# A Minibinder Against Regulatory Protein RecX

The starting design is a 63-residue minibinder of three helices, modelled against a largely helical surface of regulatory protein RecX from Flavobacteriales. All structures and effects on binding described here come from computation, not from experiment.

Target sequence, possibly a single domain of the protein: MKSECKYSLLEAKQKIEAYCAYQDRCHSEVENKLFSWGLDEEDRNVLIADLISNRFLDEERFAESFVSGKFNIKKWGRNKIKQHLKQKRVSEYTIKKGMAIIEPEVYFSTLVQLAERKKASLKSSENQWQQRAKVMRYLHSKGYEQNLIYEVINDLFSGEEN

Starting binder: QDRLTQLERAAAFISFFLEVHGPTPQTLDLIARFTALFLARYGQDDDDDGDDAEFEEVLDEIQ

The binder's first helix lays Arg9, Phe13, Phe16 and Val20 along the target, and Phe34 from the second helix joins Phe13 over target Ala18. An aspartate-rich loop follows, forming salt bridges with target Lys70 and Lys74. The third helix sets Phe55 and Leu59 against an aromatic patch made of target Tyr19, Tyr22 and Trp37. This design is the first lead, and each round is built on and compared with the current lead.

## Round 1: F13M, D47E, D48L

Together, F13M, D47E and D48L greatly weaken predicted binding. In the current lead, Phe13 rests on target Ala18, Asp47 lies against target Ile73 and pairs with Lys74, and Asp48 only grazes target Gln23. The variant cannot be placed reliably, so its contacts are unknown. Losing the flat ring or lengthening the salt-bridging side chain could each be costly, but their effects cannot be separated. The mutations are dropped.

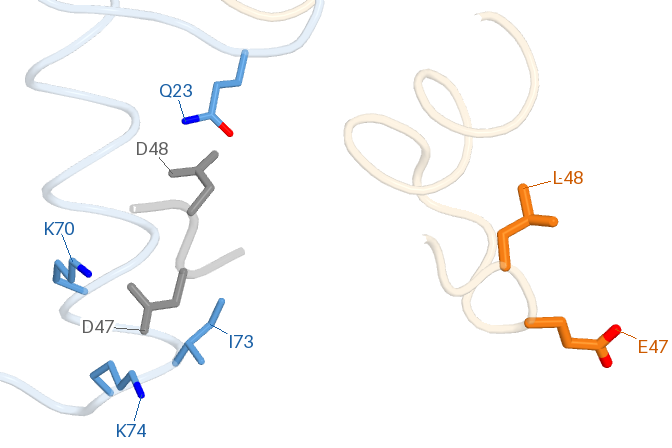
D47E and D48L overlaid on the earlier pose, with old side chains gray, new ones orange, and target Gln23, Lys70, Ile73 and Lys74 blue. Only one of the repeated predictions is pictured each time, with dashes for its possible hydrogen bonds; some don't hold up in repeat predictions, and the text doesn't count them.

## Round 2: F13Y, D60S, Q63M

Introduce F13Y, D60S and Q63M, and the result is a steep decline in predicted binding, with no dependable model of the complex. Binder Asp60 and Gln63 had only brushed target Lys15 and Glu11, respectively. Suspicion therefore falls on position 13, where tyrosine may bring a hydroxyl near target Ala18 without a hydrogen-bond partner, although this round does not isolate it. The starting design stays.

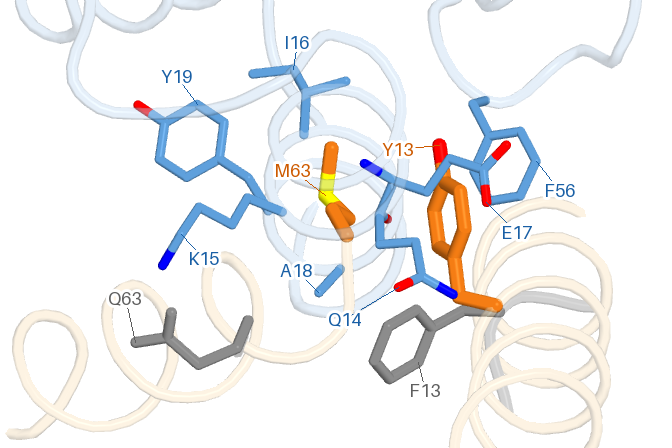
F13Y and Q63M overlaid on the earlier pose, with target Gln14 through Tyr19 and Phe56.

## Round 3: V20D, F34D, I62L

Here is what V20D, F34D and I62L do to this binder: they sharply lower its predicted affinity. Beforehand, Val20 touches target Leu10 and Gln14, Phe34 covers target Ala18, and Ile62 lies along target Gln14 and Lys15. Afterward, no convincing bound arrangement emerges. Stripping water from a carboxylate is expensive, so putting aspartates into nonpolar contacts is a plausible cause, though the milder leucine substitution may contribute. None is kept.

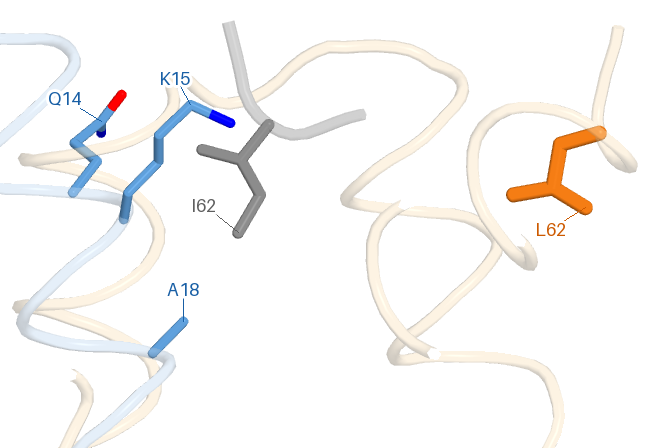
I62L superimposed on the earlier pose beside target Gln14, Lys15 and Ala18.

## Round 4: D45K, F55Y, D60N

The combination of D45K, F55Y and D60N weakens modelled binding. Binder Asp45 had hydrogen-bonded to target Ser68 and Asn72 and touched Ile73; lysine finds no lasting partner, perhaps because this part of the target is already rich in positive charge. Binder Tyr55 stays against target Tyr22 and hydrogen-bonds to the backbone of Ala18 and Tyr19, while binder Asn60 remains peripheral.

Elsewhere, binder Arg9 gains a hydrogen bond to the backbone of target Cys20, and binder Asp52 loses its bond to target Tyr22. The new bonds apparently do not repay the losses, and the current lead stands.

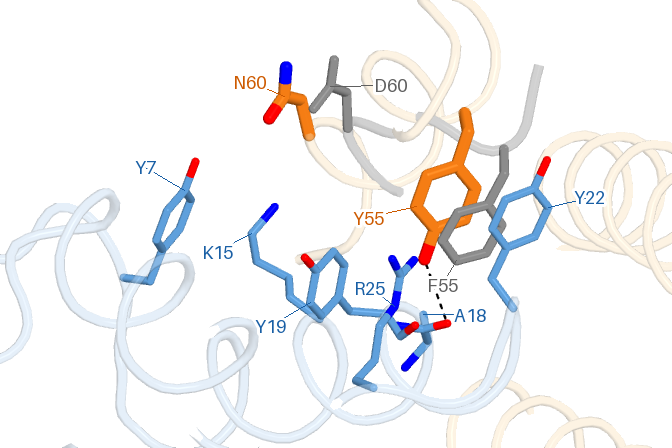
F55Y and D60N with target Tyr7, Lys15, Ala18, Tyr19, Tyr22 and Arg25.

## Round 5: Q6E

Introducing Q6E brings a large decline in predicted binding. Gln6, in the binder's first helix, hydrogen-bonds to the backbone of target Ala21 and Tyr22, whereas the glutamate variant has no trustworthy placement. Glutamate is nearly the same shape, but it is charged and cannot donate a hydrogen bond. The likely penalty is an unsatisfied negative charge near backbone carbonyls and target Asp24. The mutation is discarded.

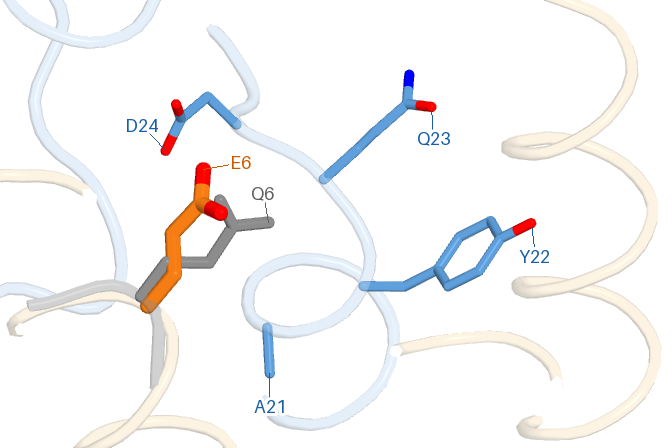
Q6E laid onto the earlier pose near target Ala21, Tyr22, Gln23 and Asp24.

## Round 6: F17Y

The effect of F17Y is to raise predicted affinity. Phe17, on the binder's first helix, scarcely reaches target Gln14, but tyrosine settles against it, while binder Val20 gives up its own contact with that residue. A ring with a polar tip plausibly suits a glutamine neighbour, although no new hydrogen bond appears. F17Y is carried forward into the current lead.

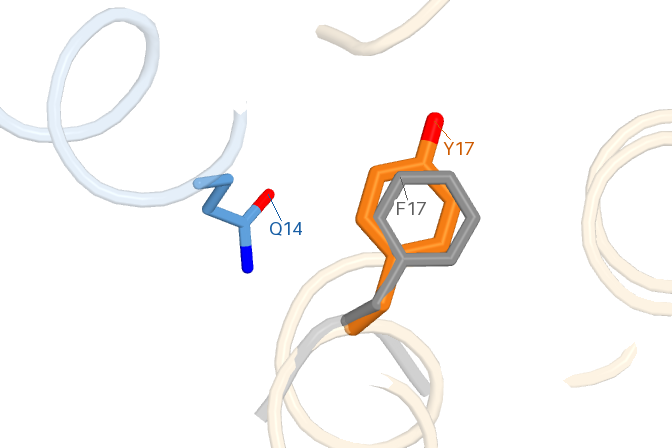
F17Y beside target Gln14.

## Round 7: R9L, A12S, G50D

R9L, A12S and G50D together severely weaken computed binding, leaving the binder's position uncertain. In the current lead, Arg9 lies against target Ala21, Phe56 and the like-charged Arg61, and forms a salt bridge with target Asp24. Binder Ala12 only skims target Phe56, and binder Gly50 has no stable contact. Losing the arginine is the most evident explanation, though replacing glycine could also restrict the loop. The set is rejected.

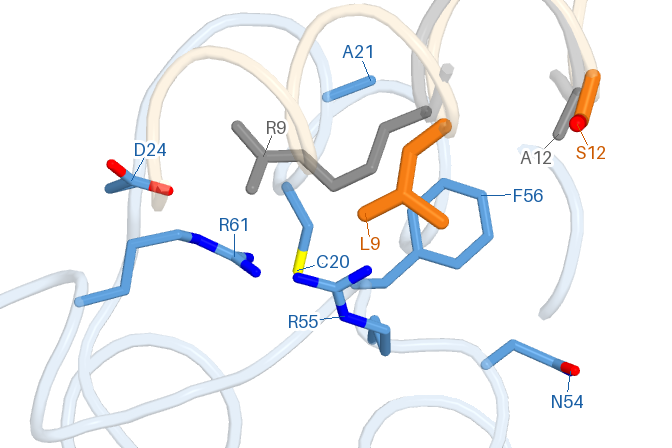
R9L and A12S overlaid on the earlier pose, with target residues including Ala21, Asp24, Phe56 and Arg61.

## Round 8: Q63K

Introduce Q63K and there is essentially no shift in predicted binding. The binder's last residue makes only glancing contact with target Glu11 and Gln14, whether it is glutamine or lysine. A chain end is often mobile and well hydrated, which may explain why a positive charge near a glutamate earns nothing here. The current lead retains Gln63.

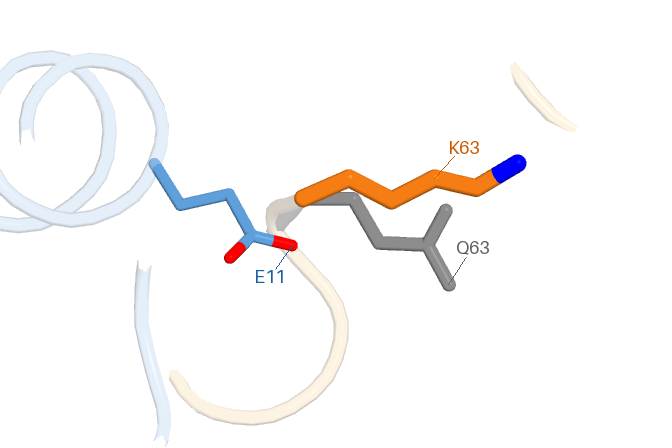
Q63K near target Glu11.

## Round 9: Y17F, F34L, L59M

Applied to this binder, Y17F, F34L and L59M greatly lower predicted affinity. Phe17 still touches target Gln14, and Met59 reproduces leucine's contacts with target Lys15, Tyr19 and Trp37. Leu34, however, no longer holds the contact with target Ala18.

The surrounding interface adjusts. Binder Arg9, Phe13 and Phe38 gain contacts with target Cys20, Gln14 and Ala21, respectively, while binder Asp47 leaves target Ile73 and binder Ile62 leaves target Gln14. Poorer coverage of Ala18 may be responsible, but the round also reverses the favourable F17Y. The current lead is unchanged.

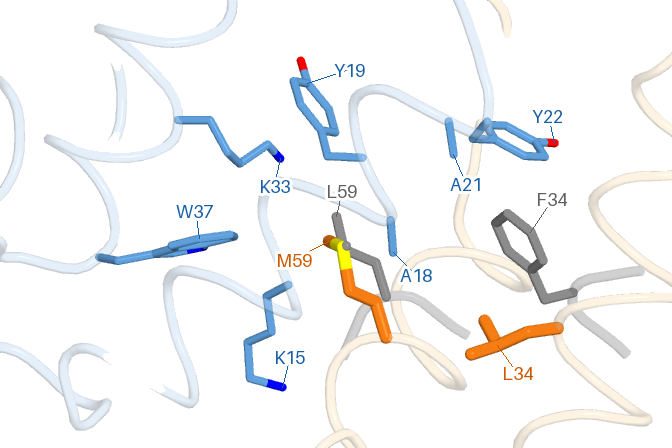
L59M and F34L with target residues including Lys15, Ala18, Tyr19, Tyr22 and Trp37.

## Round 10: R9I

R9I alone drastically weakens predicted binding, and no reliable complex results. Isoleucine offers nonpolar surface but cannot reproduce arginine's long reach across target Ala21, Phe56 and Arg61, or its salt bridge to Asp24. This agrees with the leucine variant in round 7 and suggests that length and charge matter more here than hydrophobicity. Binder Arg9 stays.

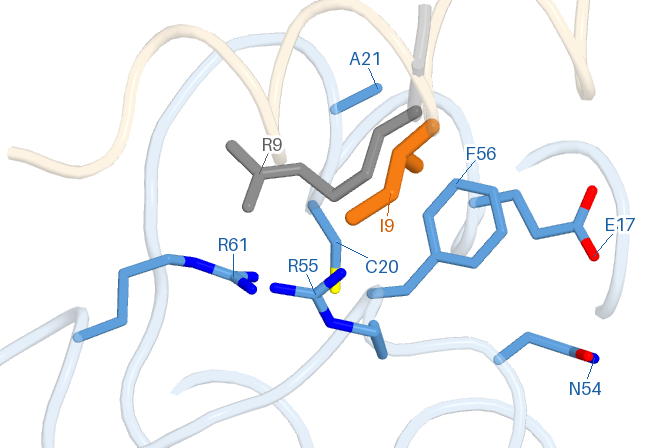
R9I superimposed on the earlier pose, with target residues including Ala21, Phe56 and Arg61.

## Round 11: L59F

With L59F comes a steep decline in modelled binding. Binder Leu59 fits among target Lys15, Tyr19 and Trp37, with a backbone hydrogen bond to Lys15. The phenylalanine variant cannot be positioned with confidence. Aromatic neighbours do not guarantee room for another ring, and this site may be too tight for one. Leucine is retained.

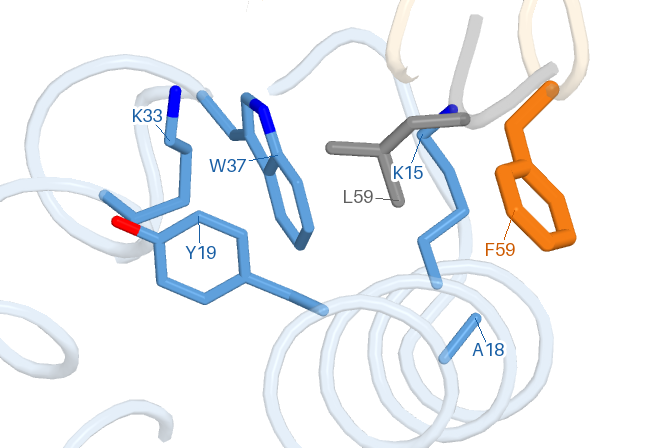
L59F among target Lys15, Ala18, Tyr19, Lys33 and Trp37.

## Round 12: L7P, A12R, F16R

Here is what L7P, A12R and F16R do: they raise predicted affinity. Where binder Ala12 hardly reached target Phe56, Arg12 lies against the ring and hydrogen-bonds to the backbone of target Asn54. Binder Arg16 trades phenylalanine's contacts with target Leu10, Lys13 and Gln14 for a salt bridge to Glu17 and packing against Phe56, despite the nearby positive charge of Lys13. Arginine seems to suit this patch because it can both cover a ring and reach polar partners.

Binder Pro7, like the leucine it replaces, makes no persistent contact, though it may reshape the start of the helix. Binder Arg3, Phe13 and Phe34 gain contacts with target Arg61, Phe56 and Ala21, respectively, while binder Asp47 loses contacts with target Lys70, Ile73 and Lys74. No single mutation can take the credit, and all three enter the current lead.

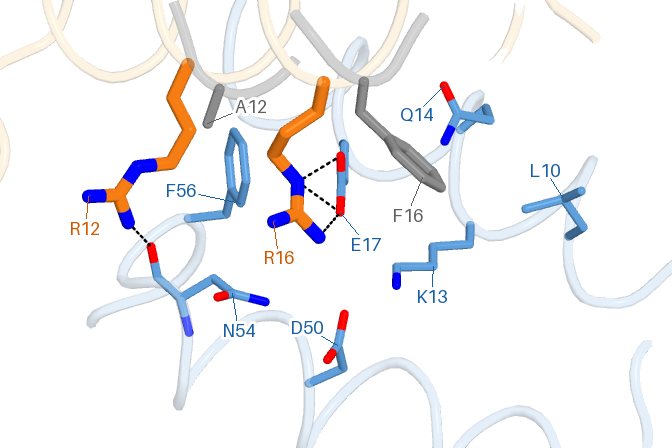
F16R and A12R with target residues including Lys13, Glu17, Asn54 and Phe56.

## Round 13: D46V

D46V greatly weakens predicted binding and leaves no credible bound model. Binder Asp46 only brushes target Lys70 and Lys74, so direct contacts do not explain a loss this large. Valine might disturb the loop's shape or reduce its overall attraction to the lysines. The mutation is set aside.

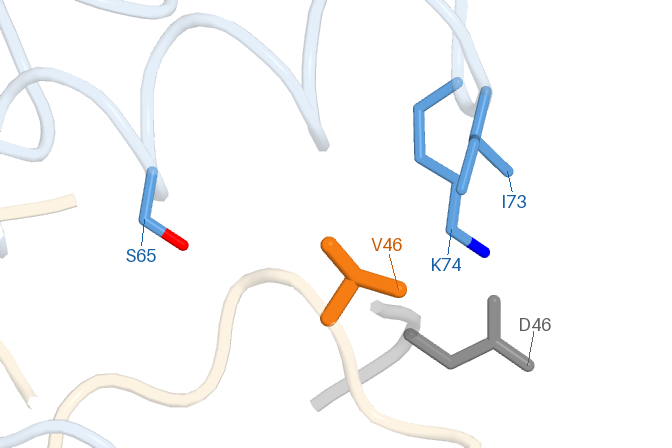
D46V overlaid on the earlier pose near target Ser65, Ile73 and Lys74.

## Round 14: R12Y

Introduce R12Y and predicted binding falls sharply, with the variant's placement unresolved. Tyrosine could in principle rest on target Phe56, but its rigid, neutral ring probably cannot also reach the Asn54 backbone as arginine does. It may simply fit the space poorly. The current lead keeps Arg12.

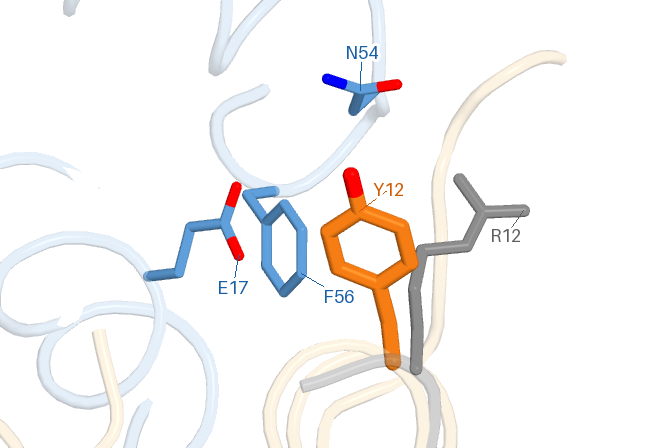
R12Y laid onto the earlier pose beside target Glu17, Asn54 and Phe56.

## Round 15: F13W

In this binder, F13W keeps predicted affinity about the same. Tryptophan preserves packing against target Glu17 and Ala18 and adds a hydrogen bond to the backbone of Gln14, but loses touch with Phe56. Binder Leu4 and Arg9 gain hydrogen bonds to target Arg61 and Cys20, while binder Arg12 loses its bond to target Asn54 and binder Arg16 leaves target Phe56. Gains and losses appear to cancel, and Phe13 remains in the current lead.

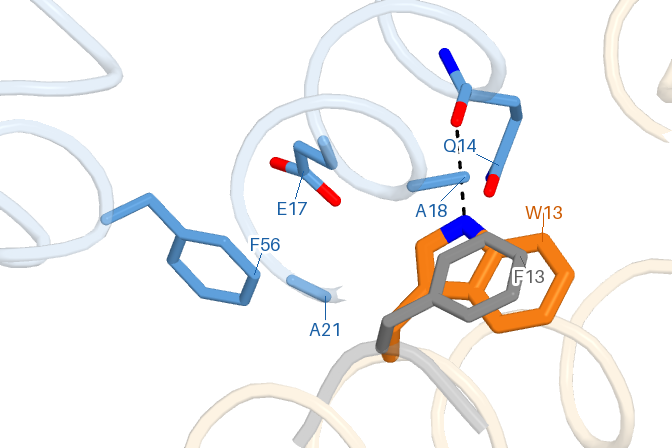
F13W with target Gln14, Glu17, Ala18, Ala21 and Phe56.

## Round 16: D2E, Q6A, A40R

D2E, Q6A and A40R together strengthen predicted binding. Binder Glu2 makes a backbone hydrogen bond to target Arg55, which aspartate had only grazed. Ala6 gives up glutamine's bond to the backbone of target Tyr22, and binder position 40 has no steady contact before or after. Binder Arg41 gains packing against target Gln23, while binder Arg9 moves off target Ala21 and Phe56 and binder Asp45 off target Gly69.

These mixed changes do not clearly explain the gain. They do suggest that the Gln6 hydrogen bond is dispensable, and that Q6E suffered mainly from its charge. All three mutations are kept.

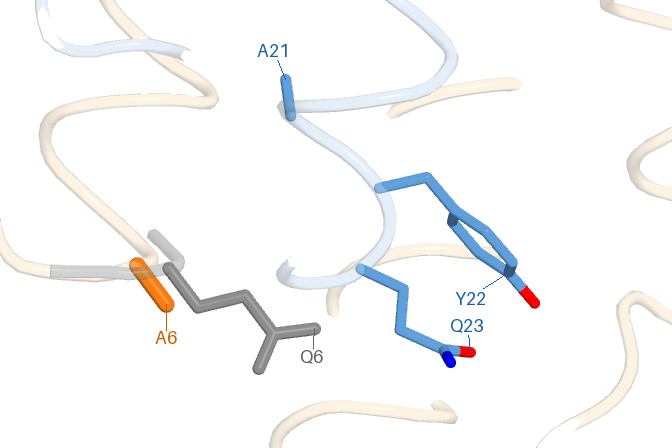
Q6A near target Ala21, Tyr22 and Gln23.

## The final design

The best design is the product of round 16. It carries D2E, Q6A, L7P, A12R, F16R, F17Y and A40R, and is predicted to bind far better than the starting design, through a confidently modelled interface.

Final binder: QERLTAPERAARFISRYLEVHGPTPQTLDLIARFTALFLRRYGQDDDDDGDDAEFEEVLDEIQ

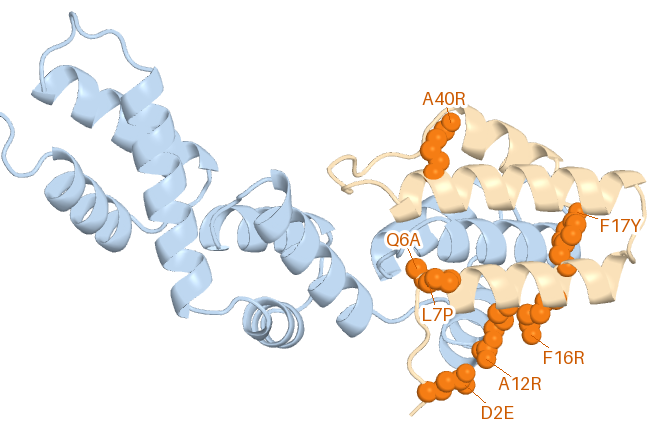
The final complex, with the target pale blue, the binder pale orange, and side chains that differ from the start as orange spheres.

## What this target wants from a binder

The predictions favour long, positively charged side chains along the first helix. Binder Arg9 pairs with target Asp24, Arg16 pairs with target Glu17, and Arg12 reaches the backbone of target Asn54, with the latter two arginines also resting on target Phe56. Single substitutions support the importance of positions 9 and 12, while Arg16 is tested only in combination.

Beside them, the models favour aromatic cover for target Ala18, supplied by binder Phe13 and Phe34, with tryptophan tolerated at 13. Tyrosine is preferred to phenylalanine at 17, against target Gln14. On the third helix, Phe55 meets target Tyr19 and Tyr22, and Leu59 fits beside target Trp37. Acidic residues complete the interface, with binder Asp49, Asp51 and Glu56 pairing with target Lys70, Arg25 and Lys33, respectively.

The clearest predicted liabilities, each seen alone, are glutamate at binder position 6, isoleucine at 9, tyrosine at 12, valine at 46 and phenylalanine at 59. Combined mutations also caution, less conclusively, against removing the ring at 34, placing methionine or tyrosine at 13, and reversing the charge at 45.